Scientist: What is the target, and where does the binder sit on it?

Colleague: It is the phosphate-specific transport system accessory protein PhoU from an Actinomycetes bacterium. The binder, a nanobody, is modelled against a mostly helical surface that mixes hydrophobic, polar and charged side chains.

Scientist: Here is the target sequence: MRSVFQDELDNVSQSLVDLTAMVATSMQNATTSILTSDLKLAEEVIASDEKIDEIQHDSDSRVIDIIARQQPVASDLRALVTALRIGSDLERMGDLAHHVAKIARLRHPNAAIPAELVEIVHAMGDAAVRITQKTGVVIATRDTEMALEVERDDDEMDALHRKLISALIEPTWKYGIETAIDLTLLGRYYERYADHAVSVSRRVYFLVTGKFAS

And here is the starting nanobody: QVQLQESGGGLVQAGGSLKLSCTASGLKLSFFPMGWFRQIARKKREFVASIVGVGGRTNYLDSVKGRFIISRDDAKNTLYLQMNSLKPEDTAVYYCAAGFGLYYTPDPEKYDYWGQGTQVTVSS

Folding the sequences together gives this model.
């Protein structure tokens, strides 16, 4: 019973790790597409959202089936419920990457990002990918120190988001209201993306330690 | 835990070739920036080559460009360094490293995971 159950838990964990890798890939490609006005890459990200949803749905179904068949004890049940919530967070992260790519597609062949803001958006994309990659390590290894790093890395995303918004509200803003709206949504997508990654890492931290990270 | 393990080092004559391997556990290499570094005794680790996660863009130290080829096999979760036209100055301990983010960096302090190293010795 427990050895079969442990194999099933390992399979669930591996599915979530695979999903984080897909989500990181989606955000990396979405960021590249908006920075380089690459329509083909933007469309690939948008098309991949259905695959992410399917994999998340399959992971949830496996977890529910394990609960129904195995009747897990308290700590094991807690791990399986945690897996459902991580899957939901990862799917939302994939959806947010999809929305970044939609801005790139909407503005193609024009650049969506003014030249003076390219560095900020580039840094936001790097932070988003870095935090997702670390989240995958947290899921795979239950590394509580890495989970704390994810929360600290979100501070960088928050700072970048504030810097982006500050540029939009300057009296010298010259790129029009349509671009300001796009960048407001873009900043929100990156910020929400990082919040979901922090949520994943906090769930794993609590699962391992019984304590909240704050 | 994340572990990286190098292999494939050894003794080779100048002009010869070696292929280094780095196997990983606890992460999928295809989604992380990976690098090779080398260290001659009592010196800083020197950047040799890198490959980024998505897109597979590579970067090389100028002195090895055209001679060394970094690659990976995603199915085997293995990073490689093909070293051709080896010179005595290539003698070093070679390290595999993994980091985070979109971009390569030659700064060894930006890499979070390191292997134990494999010795490469190139004789005259």
């Amino acid at each position: 019973m427990r050895s079969v159950f442990q194999d099933e838990l390992d399979n669930v964990s591996q599915s979530l790790v695979d999903l984080t890798a897909m989500v990181a890939t989606s955000m990396q490609n979405a960021t590249t597409s908006i920075l380089t006005s690459d329509l083909k890459l933007a469309e690939e990200v948008i098309a991949s959202d259905e695959k992410i949803d399917e994999i998340q749905h399959d992971s949830d179904s496996r977890v529910i089936d394990i609960i129904a068949r195995q009747q897990p004890v308290a700590s094991d049940l807690r791990a399986l419920v945690t897996a459902l919530r991580i899957g939901s967070d990862l799917e939302r992260m994939g959806d947010l990457a999809h929305h970044v790519a939609k801005i790139a597609r909407l503005r193609h062949p024009n650049a969506a990002i003014p030249a003076e803001l390219v560095e900020i958006v580039h840094a936001m994309g790097d932070a988003a990918v870095r935090i997702t990659q670390k989240t995958g390590v947290v899921i795979a290894t239950r590394d509580t120190e890495m989970a704390l790093e994810v929360e600290r890395d979100d501070d960088e995303m928050d700072a970048l988001h504030r810097k982006l918004i500050s540029a939009l509200i300057e009296p010298t803003w010259k790129y029009g209201i349509e671009t300001a709206i796009d960048l407001t949504l873009l900043g929100r997508y990156y910020e929400r993306y990082a919040d979901h990654a922090v949520s994943v890492s906090r769930r794993v931290y609590f699962l391992v330690t019984g304590k909240f990270a704050s | 835990q994340v572990q990286l393990q190098e292999s494939g080092g050894g003794l080779v004559q100048a002009g010869g070739s070696l292929k280094l391997s780095c196997t990983a556990s606890g992460l999928k290499l295809s989604f992380f920036p990976m690098g090779w570094f080398r260290q001659i005794a009592r010196k800083k680790r020197e950047f040799v080559a890198s490959i980024v996660g998505v897109g597979g863009r590579t970067n090389y130290l100028d002195s090895v460009k055209g001679r060394f080829i970094i690659s990976r096999d995603d199915a085997k979760n293995t990073l490689y360094l093909q070293m051709n036209s080896l010179k005595p100055e290539d003698t070093a301990v070679y390290y595999c490293a993994a980091g985070f983010g979109l971009y390569y960096t030659p700064d060894p302090e930006k890499y979070d995971y390191w292997g134990q190293g494999t010795q490469v010795t190139v004789s005259s």

How do they meet?

Colleague: Nothing here is measured in a lab; structures and outcomes alike are computed predictions. Numbering is sequential along each chain, not an antibody scheme. In the binder's CDR1, K28 forms a salt bridge with target D18, F31 rests on A21, and F32 lies against Q133 and V137. V54 in CDR2 meets target T25 and Q28. CDR3 presents F100, L102 and Y103, and the backbones of binder F31 and G101 hydrogen-bond to target Q133.

Scientist: Each round edits the best nanobody so far, the parent sequence. What do G101->Q and Y113->R do?

Colleague: Together they are predicted to destabilize the complex. In CDR3, G101 bonds to target Q133, while Y113 only grazes V137, D143 and M146. The variant cannot be placed reliably, so its contacts are unknown, and neither replacement can be singled out.

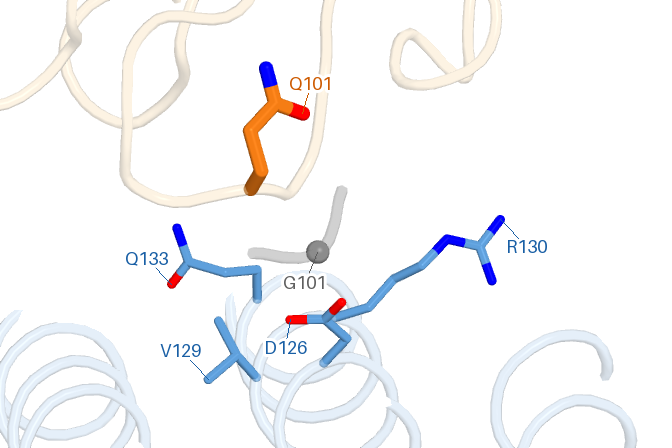
G101->Q is shown with the old residue in gray, the new in orange, and target D126, V129, R130 and Q133 in blue. Dashes in these pictures mark polar contacts in a single prediction; the text follows the consensus of the predictions, so the two can differ.

Scientist: What about G101->F with L102->H?

Colleague: That pair is computed to be strongly unfavorable. The parent's L102 lies against target Q28, D126 and V129, with its backbone bonded to D126. No dependable arrangement emerges for the variant. Adjacent rings may crowd this stretch of CDR3.

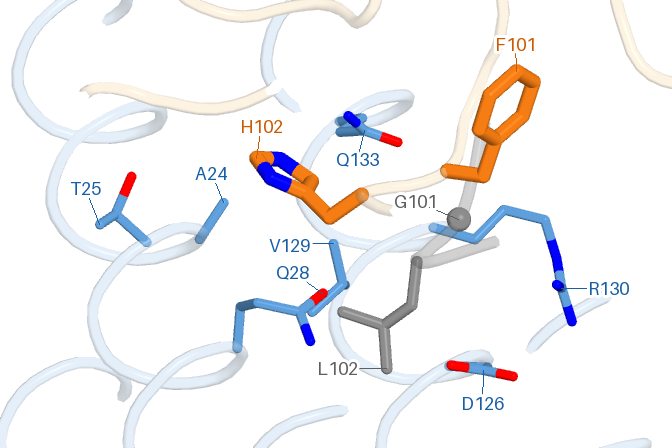
G101->F and L102->H appear with target residues including Q28, D126, V129 and Q133.

Scientist: And F32->L with G101->L?

Colleague: These are predicted to destabilize the complex greatly. One removes the ring lying on target Q133 and V137; the other adds bulk where the binder's backbone approaches Q133. Either could matter, and the new contacts are uncertain.

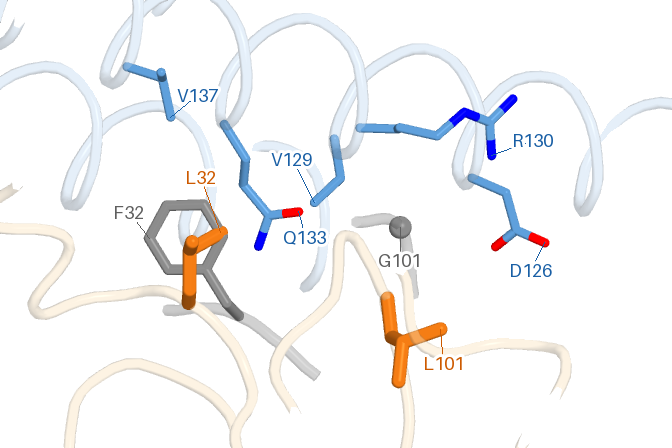
F32->L and G101->L are drawn with target D126, V129, R130, Q133 and V137.

Scientist: How does F32->W fare alone?

Colleague: It is computed to be highly unfavorable. With no trustworthy placement, I can only infer that tryptophan is too large for the space phenylalanine occupies beside target Q133 and V137.

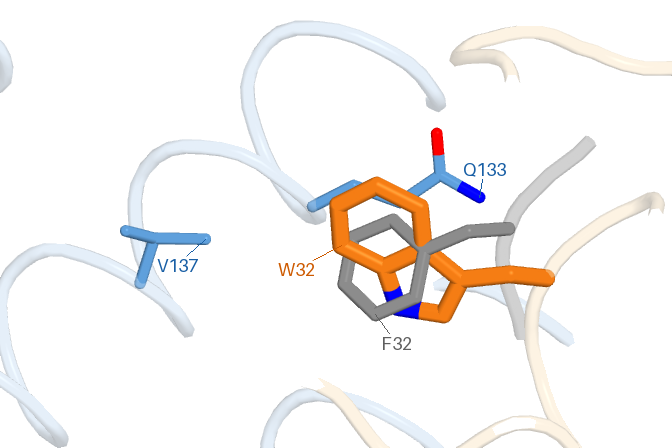
F32->W is shown beside target Q133 and V137.

Scientist: And a small side chain there, F32->S?

Colleague: Serine is predicted to destabilize the complex, though less than tryptophan. Its position is also unresolved, but it presumably covers little of target V137. Phenylalanine seems to fit better than either size extreme.

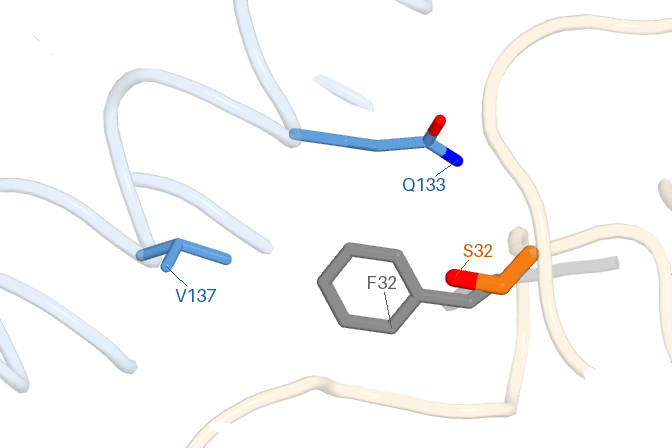
F32->S appears with target Q133 and V137.

Scientist: What happens with F32->Y and F100->D?

Colleague: The computed effect is very unfavorable. Binder F100 normally contacts target R130, Q133, K134, V137 and M146. Aspartate might seem suited to the basic residues, but it gives up a ring that can lie along their hydrocarbon stems. The variant has no reliable pose, and the hydroxyl added at binder position 32 may share the blame.

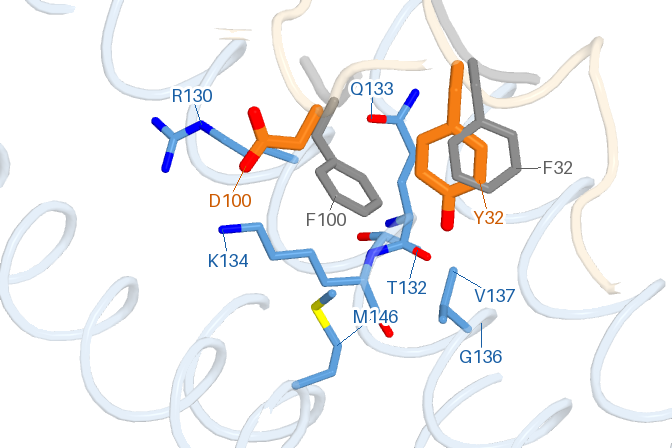
F32->Y and F100->D are laid onto the parent's pose, near target R130, Q133, K134, V137 and M146.

Scientist: What of F31->D with G101->Y?

Colleague: They are predicted to destabilize the complex severely. Aspartate puts a charge where the binder's ring covered target A21, and tyrosine may obstruct the backbone's approach to Q133. Both explanations are tentative, since the variant finds no convincing position.

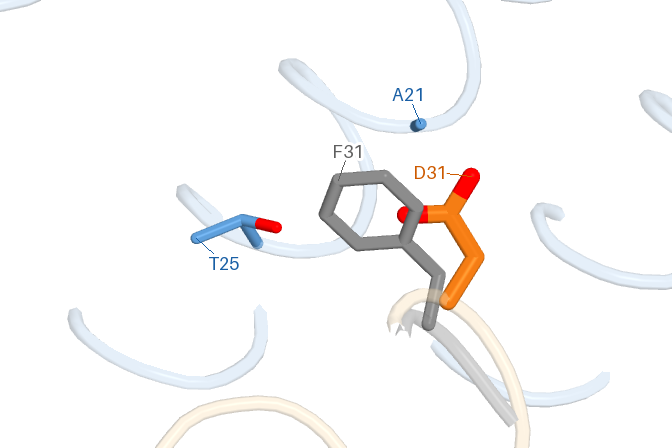
F31->D is overlaid on the parent's pose with target A21 and T25.

Scientist: How about G55->E with Y103->T?

Colleague: This pair is predicted to stabilize the complex, and both enter the parent sequence. In CDR2, G55 had no lasting contact, whereas glutamate brushes target Q28. In CDR3, Y103 hydrogen-bonded to target H122 and lay against H122 and D126; threonine only skims them. These contacts don't explain the gain, and neither replacement can claim it alone.

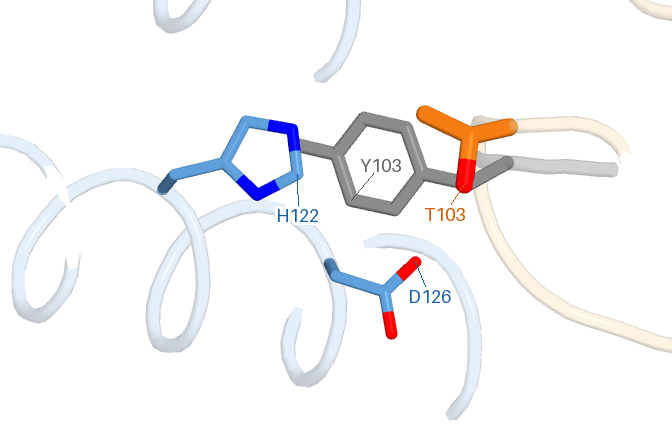
Y103->T is shown with target H122 and D126.

Scientist: On that parent, what do G101->H and L102->Y do?

Colleague: They are computed to be strongly unfavorable. Rings again replace the glycine bonded to target Q133 and the leucine against V129. Crowding is plausible, though the new geometry is too uncertain to show it.

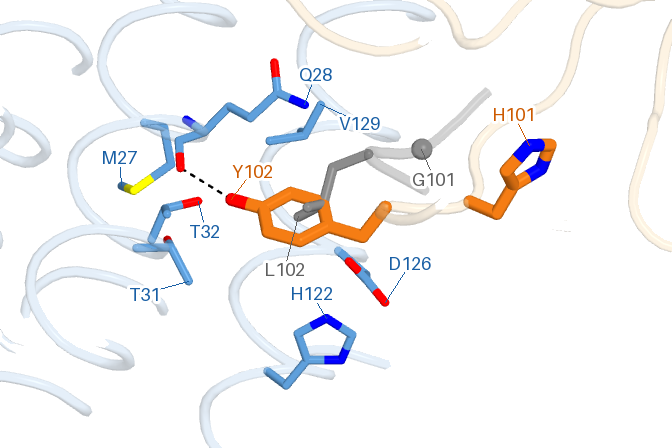
G101->H and L102->Y appear with target residues including Q28, H122, D126 and V129.

Scientist: And F100->L with L102->F?

Colleague: The swap is predicted to destabilize the complex greatly, leaving no credible pose. CDR3 keeps its composition, so the location of the ring seems to matter. Leucine may cover the surface around target R130 and K134 poorly, but this round doesn't separate the replacements.

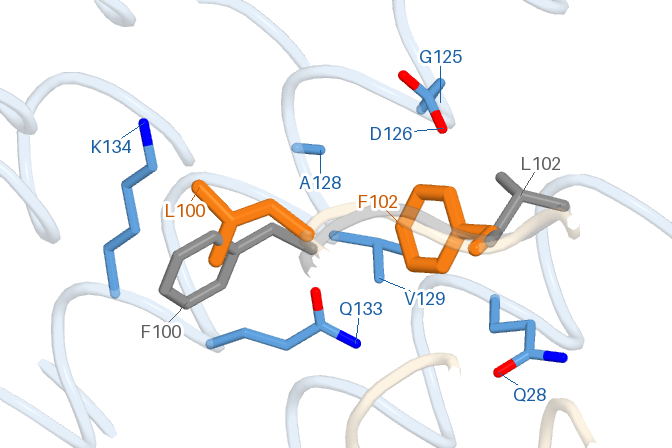
F100->L and L102->F are superimposed on the parent's pose, near target Q28, V129, Q133 and K134.

Scientist: What does G53->D do in CDR2?

Colleague: It is computed to be unfavorable. Glycine had no persistent target contact, and aspartate only just reaches target Q28. That explains little; perhaps the loop needs glycine's flexibility.

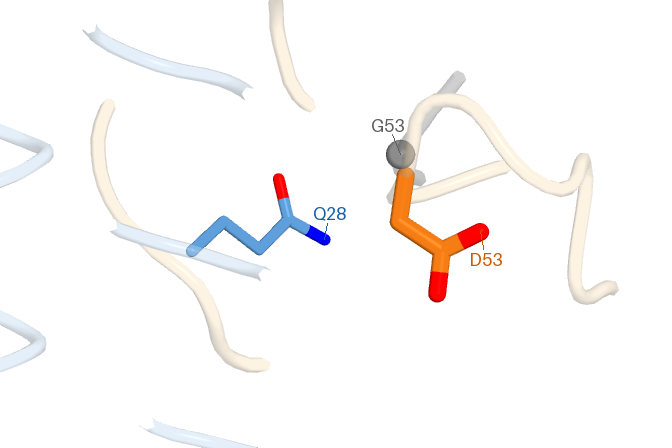
G53->D is drawn with target Q28.

Scientist: What about F100->Y with G101->Y?

Colleague: That combination is predicted to destabilize the complex sharply. Both parent residues engage target Q133, and where the tyrosines would settle is unclear. Every variant replacing G101 has fared worse, although always with another replacement alongside.

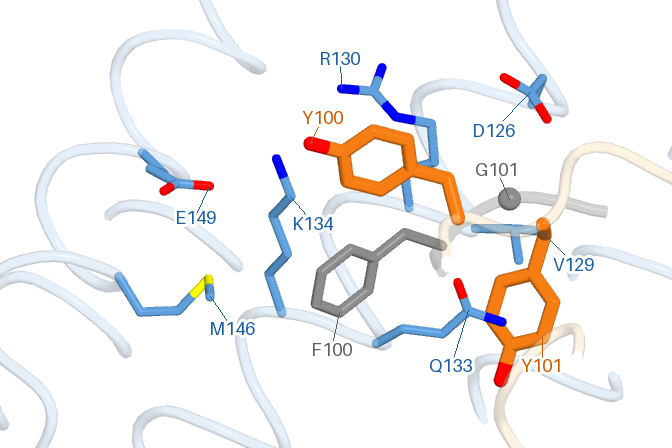
F100->Y and G101->Y are laid onto the parent's pose, near target V129, R130, Q133 and K134.

Scientist: And F100->Q by itself?

Colleague: Glutamine is computed to be very unfavorable. It cannot offer the broad, flat face that phenylalanine sets against target R130, Q133 and K134. No firm pose supports the details, but losing that ring is the likely cause.

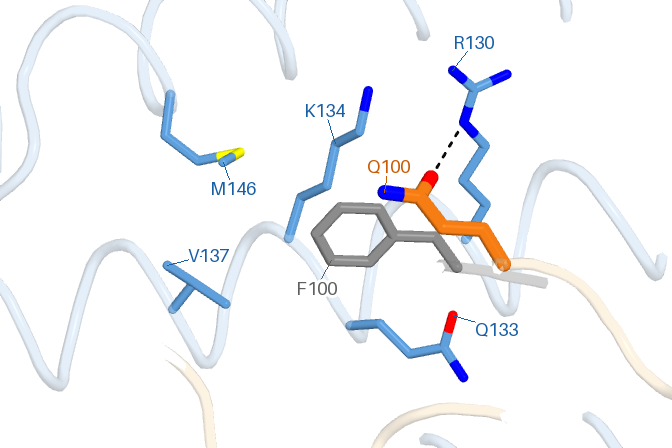
F100->Q appears with target R130, Q133, K134, V137 and M146.

Scientist: How does Y104->F compare?

Colleague: It is predicted to be about neutral, so the parent sequence keeps tyrosine. Neither ring at this CDR3 position stays in contact with the target, which probably makes the hydroxyl dispensable.

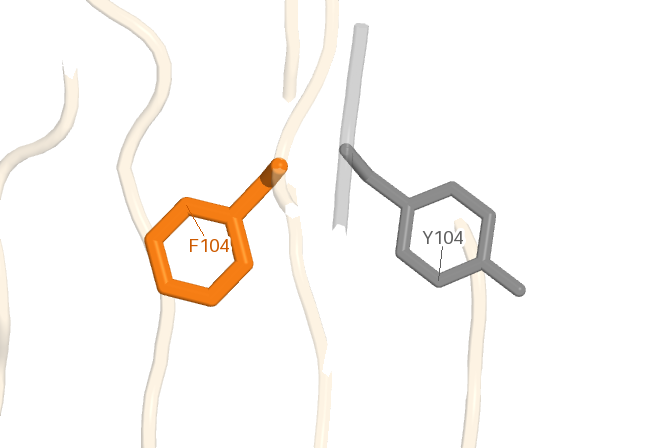
Y104->F is shown with no target residue near enough to draw.

Scientist: What follows from L102->P and D112->N?

Colleague: They are predicted to destabilize the complex. Proline still lies against target Q28, D126 and V129, but the backbone hydrogen bond to D126 disappears, consistent with proline lacking an amide hydrogen. Asparagine removes a CDR3 negative charge near target E149, which ought to help. The lost bond or a stiffer loop may outweigh that relief.

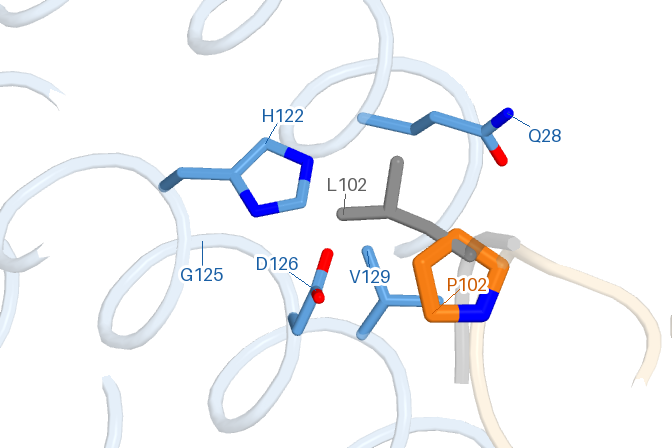
L102->P is drawn with target Q28, H122, G125, D126 and V129.

Scientist: And F100->Y by itself?

Colleague: It is predicted to stabilize the complex greatly and joins the parent sequence. Tyrosine stays against target R130, Q133 and K134 but leaves V137 and M146, plausibly because its hydroxyl suits the more polar surroundings.

Elsewhere, binder K28 gains contact with target Q14, and binder F31 with V17 and D18. Binder L102 loses its packing and hydrogen bond with target D126, while binder D112 is no longer close to the like charge of E149. The benefit may therefore come from the whole nanobody settling differently. It also suggests that G101->Y was the liability in the earlier tyrosine pair.

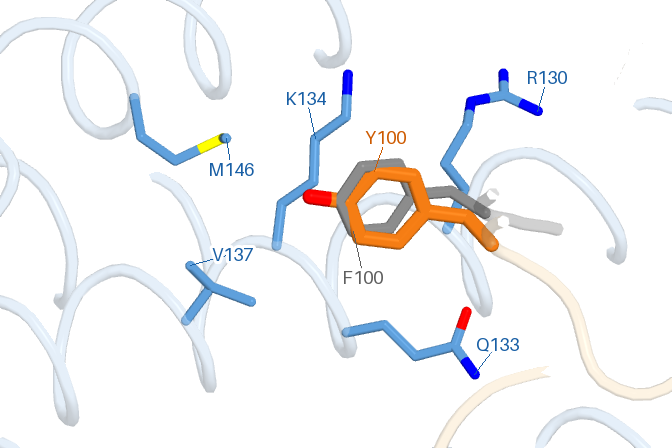
F100->Y appears with target R130, Q133, K134, V137 and M146.

Scientist: What does L102->F do now?

Colleague: Its computed effect is roughly neutral, and leucine stays. Both side chains cover target A24, T25, Q28 and V129. Binder Y113 gains contact with target M146, without evident benefit. This tolerance points toward F100->L as the problem in the earlier swap, though the parent differed.

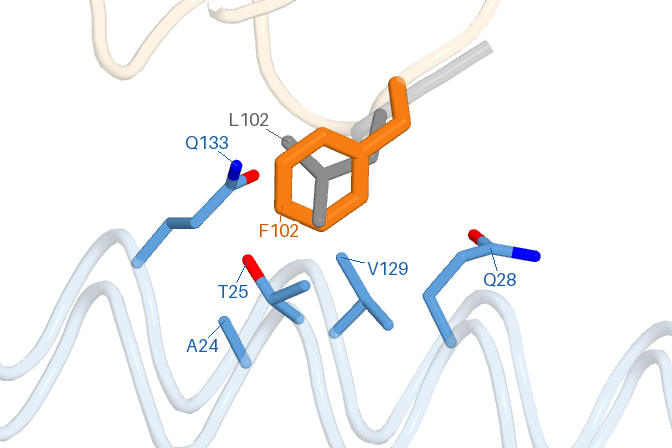
L102->F is shown with target A24, T25, Q28, V129 and Q133.

Scientist: And L102->G?

Colleague: Glycine is computed to be strongly unfavorable. It loses target A24 and T25 and hardly reaches Q28 and V129, suggesting that this patch needs a substantial side chain to cover it.

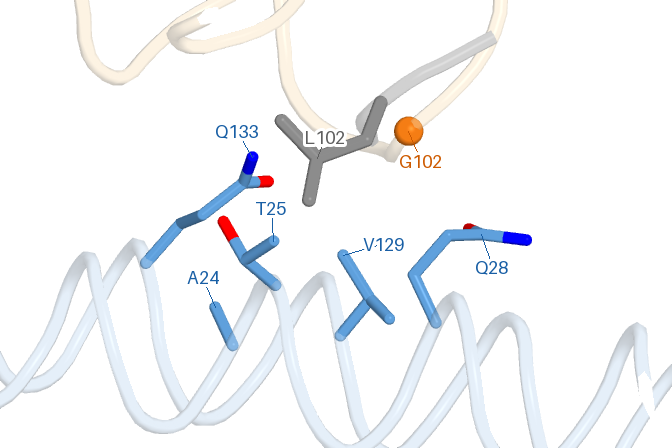
L102->G is drawn with target A24, T25, Q28, V129 and Q133.

Scientist: Which design comes out best overall?

Colleague: The one carrying G55->E, F100->Y and Y103->T. It is computed to be far more favorable than the start, with moderate confidence in its modelled interface. Its sequence is: QVQLQESGGGLVQAGGSLKLSCTASGLKLSFFPMGWFRQIARKKREFVASIVGVEGRTNYLDSVKGRFIISRDDAKNTLYLQMNSLKPEDTAVYYCAAGYGLTYTPDPEKYDYWGQGTQVTVSS

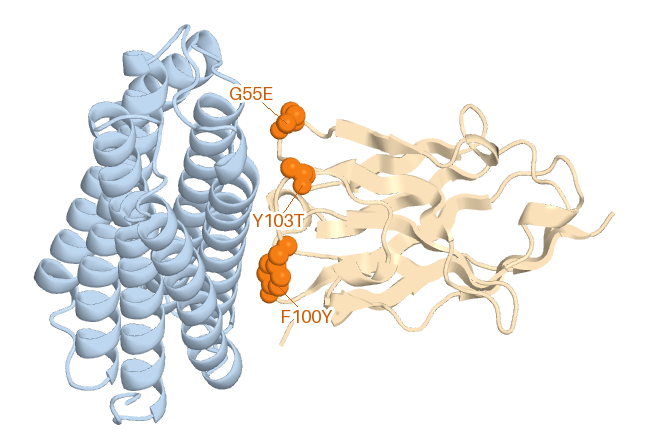
The whole complex shows the target in pale blue and the binder in pale orange, with G55->E, F100->Y and Y103->T as orange spheres.

Scientist: So what does this target want from a binder?

Colleague: The predictions favor CDR1 and CDR3 gathered around target Q133, which hydrogen-bonds to the backbones of binder F31 and G101. Binder position 100 prefers an aromatic ring, with tyrosine the best of those tried against target R130, Q133 and K134. Position 102 favors hydrophobic bulk, leucine or phenylalanine, over target A24, T25, Q28 and V129, and position 32 favors phenylalanine against Q133 and V137.

The best design also keeps binder F31 on target V17, D18 and A21, and binder K28 paired with D18, though neither is varied alone. Binder E55 and T103 are favored as a pair. In the binder, the predictions argue against removing the ring at 100, glycine at 102, tryptophan or serine at 32, and aspartate at 53. From paired replacements, they also caution against proline at 102 and bulky residues in place of G101.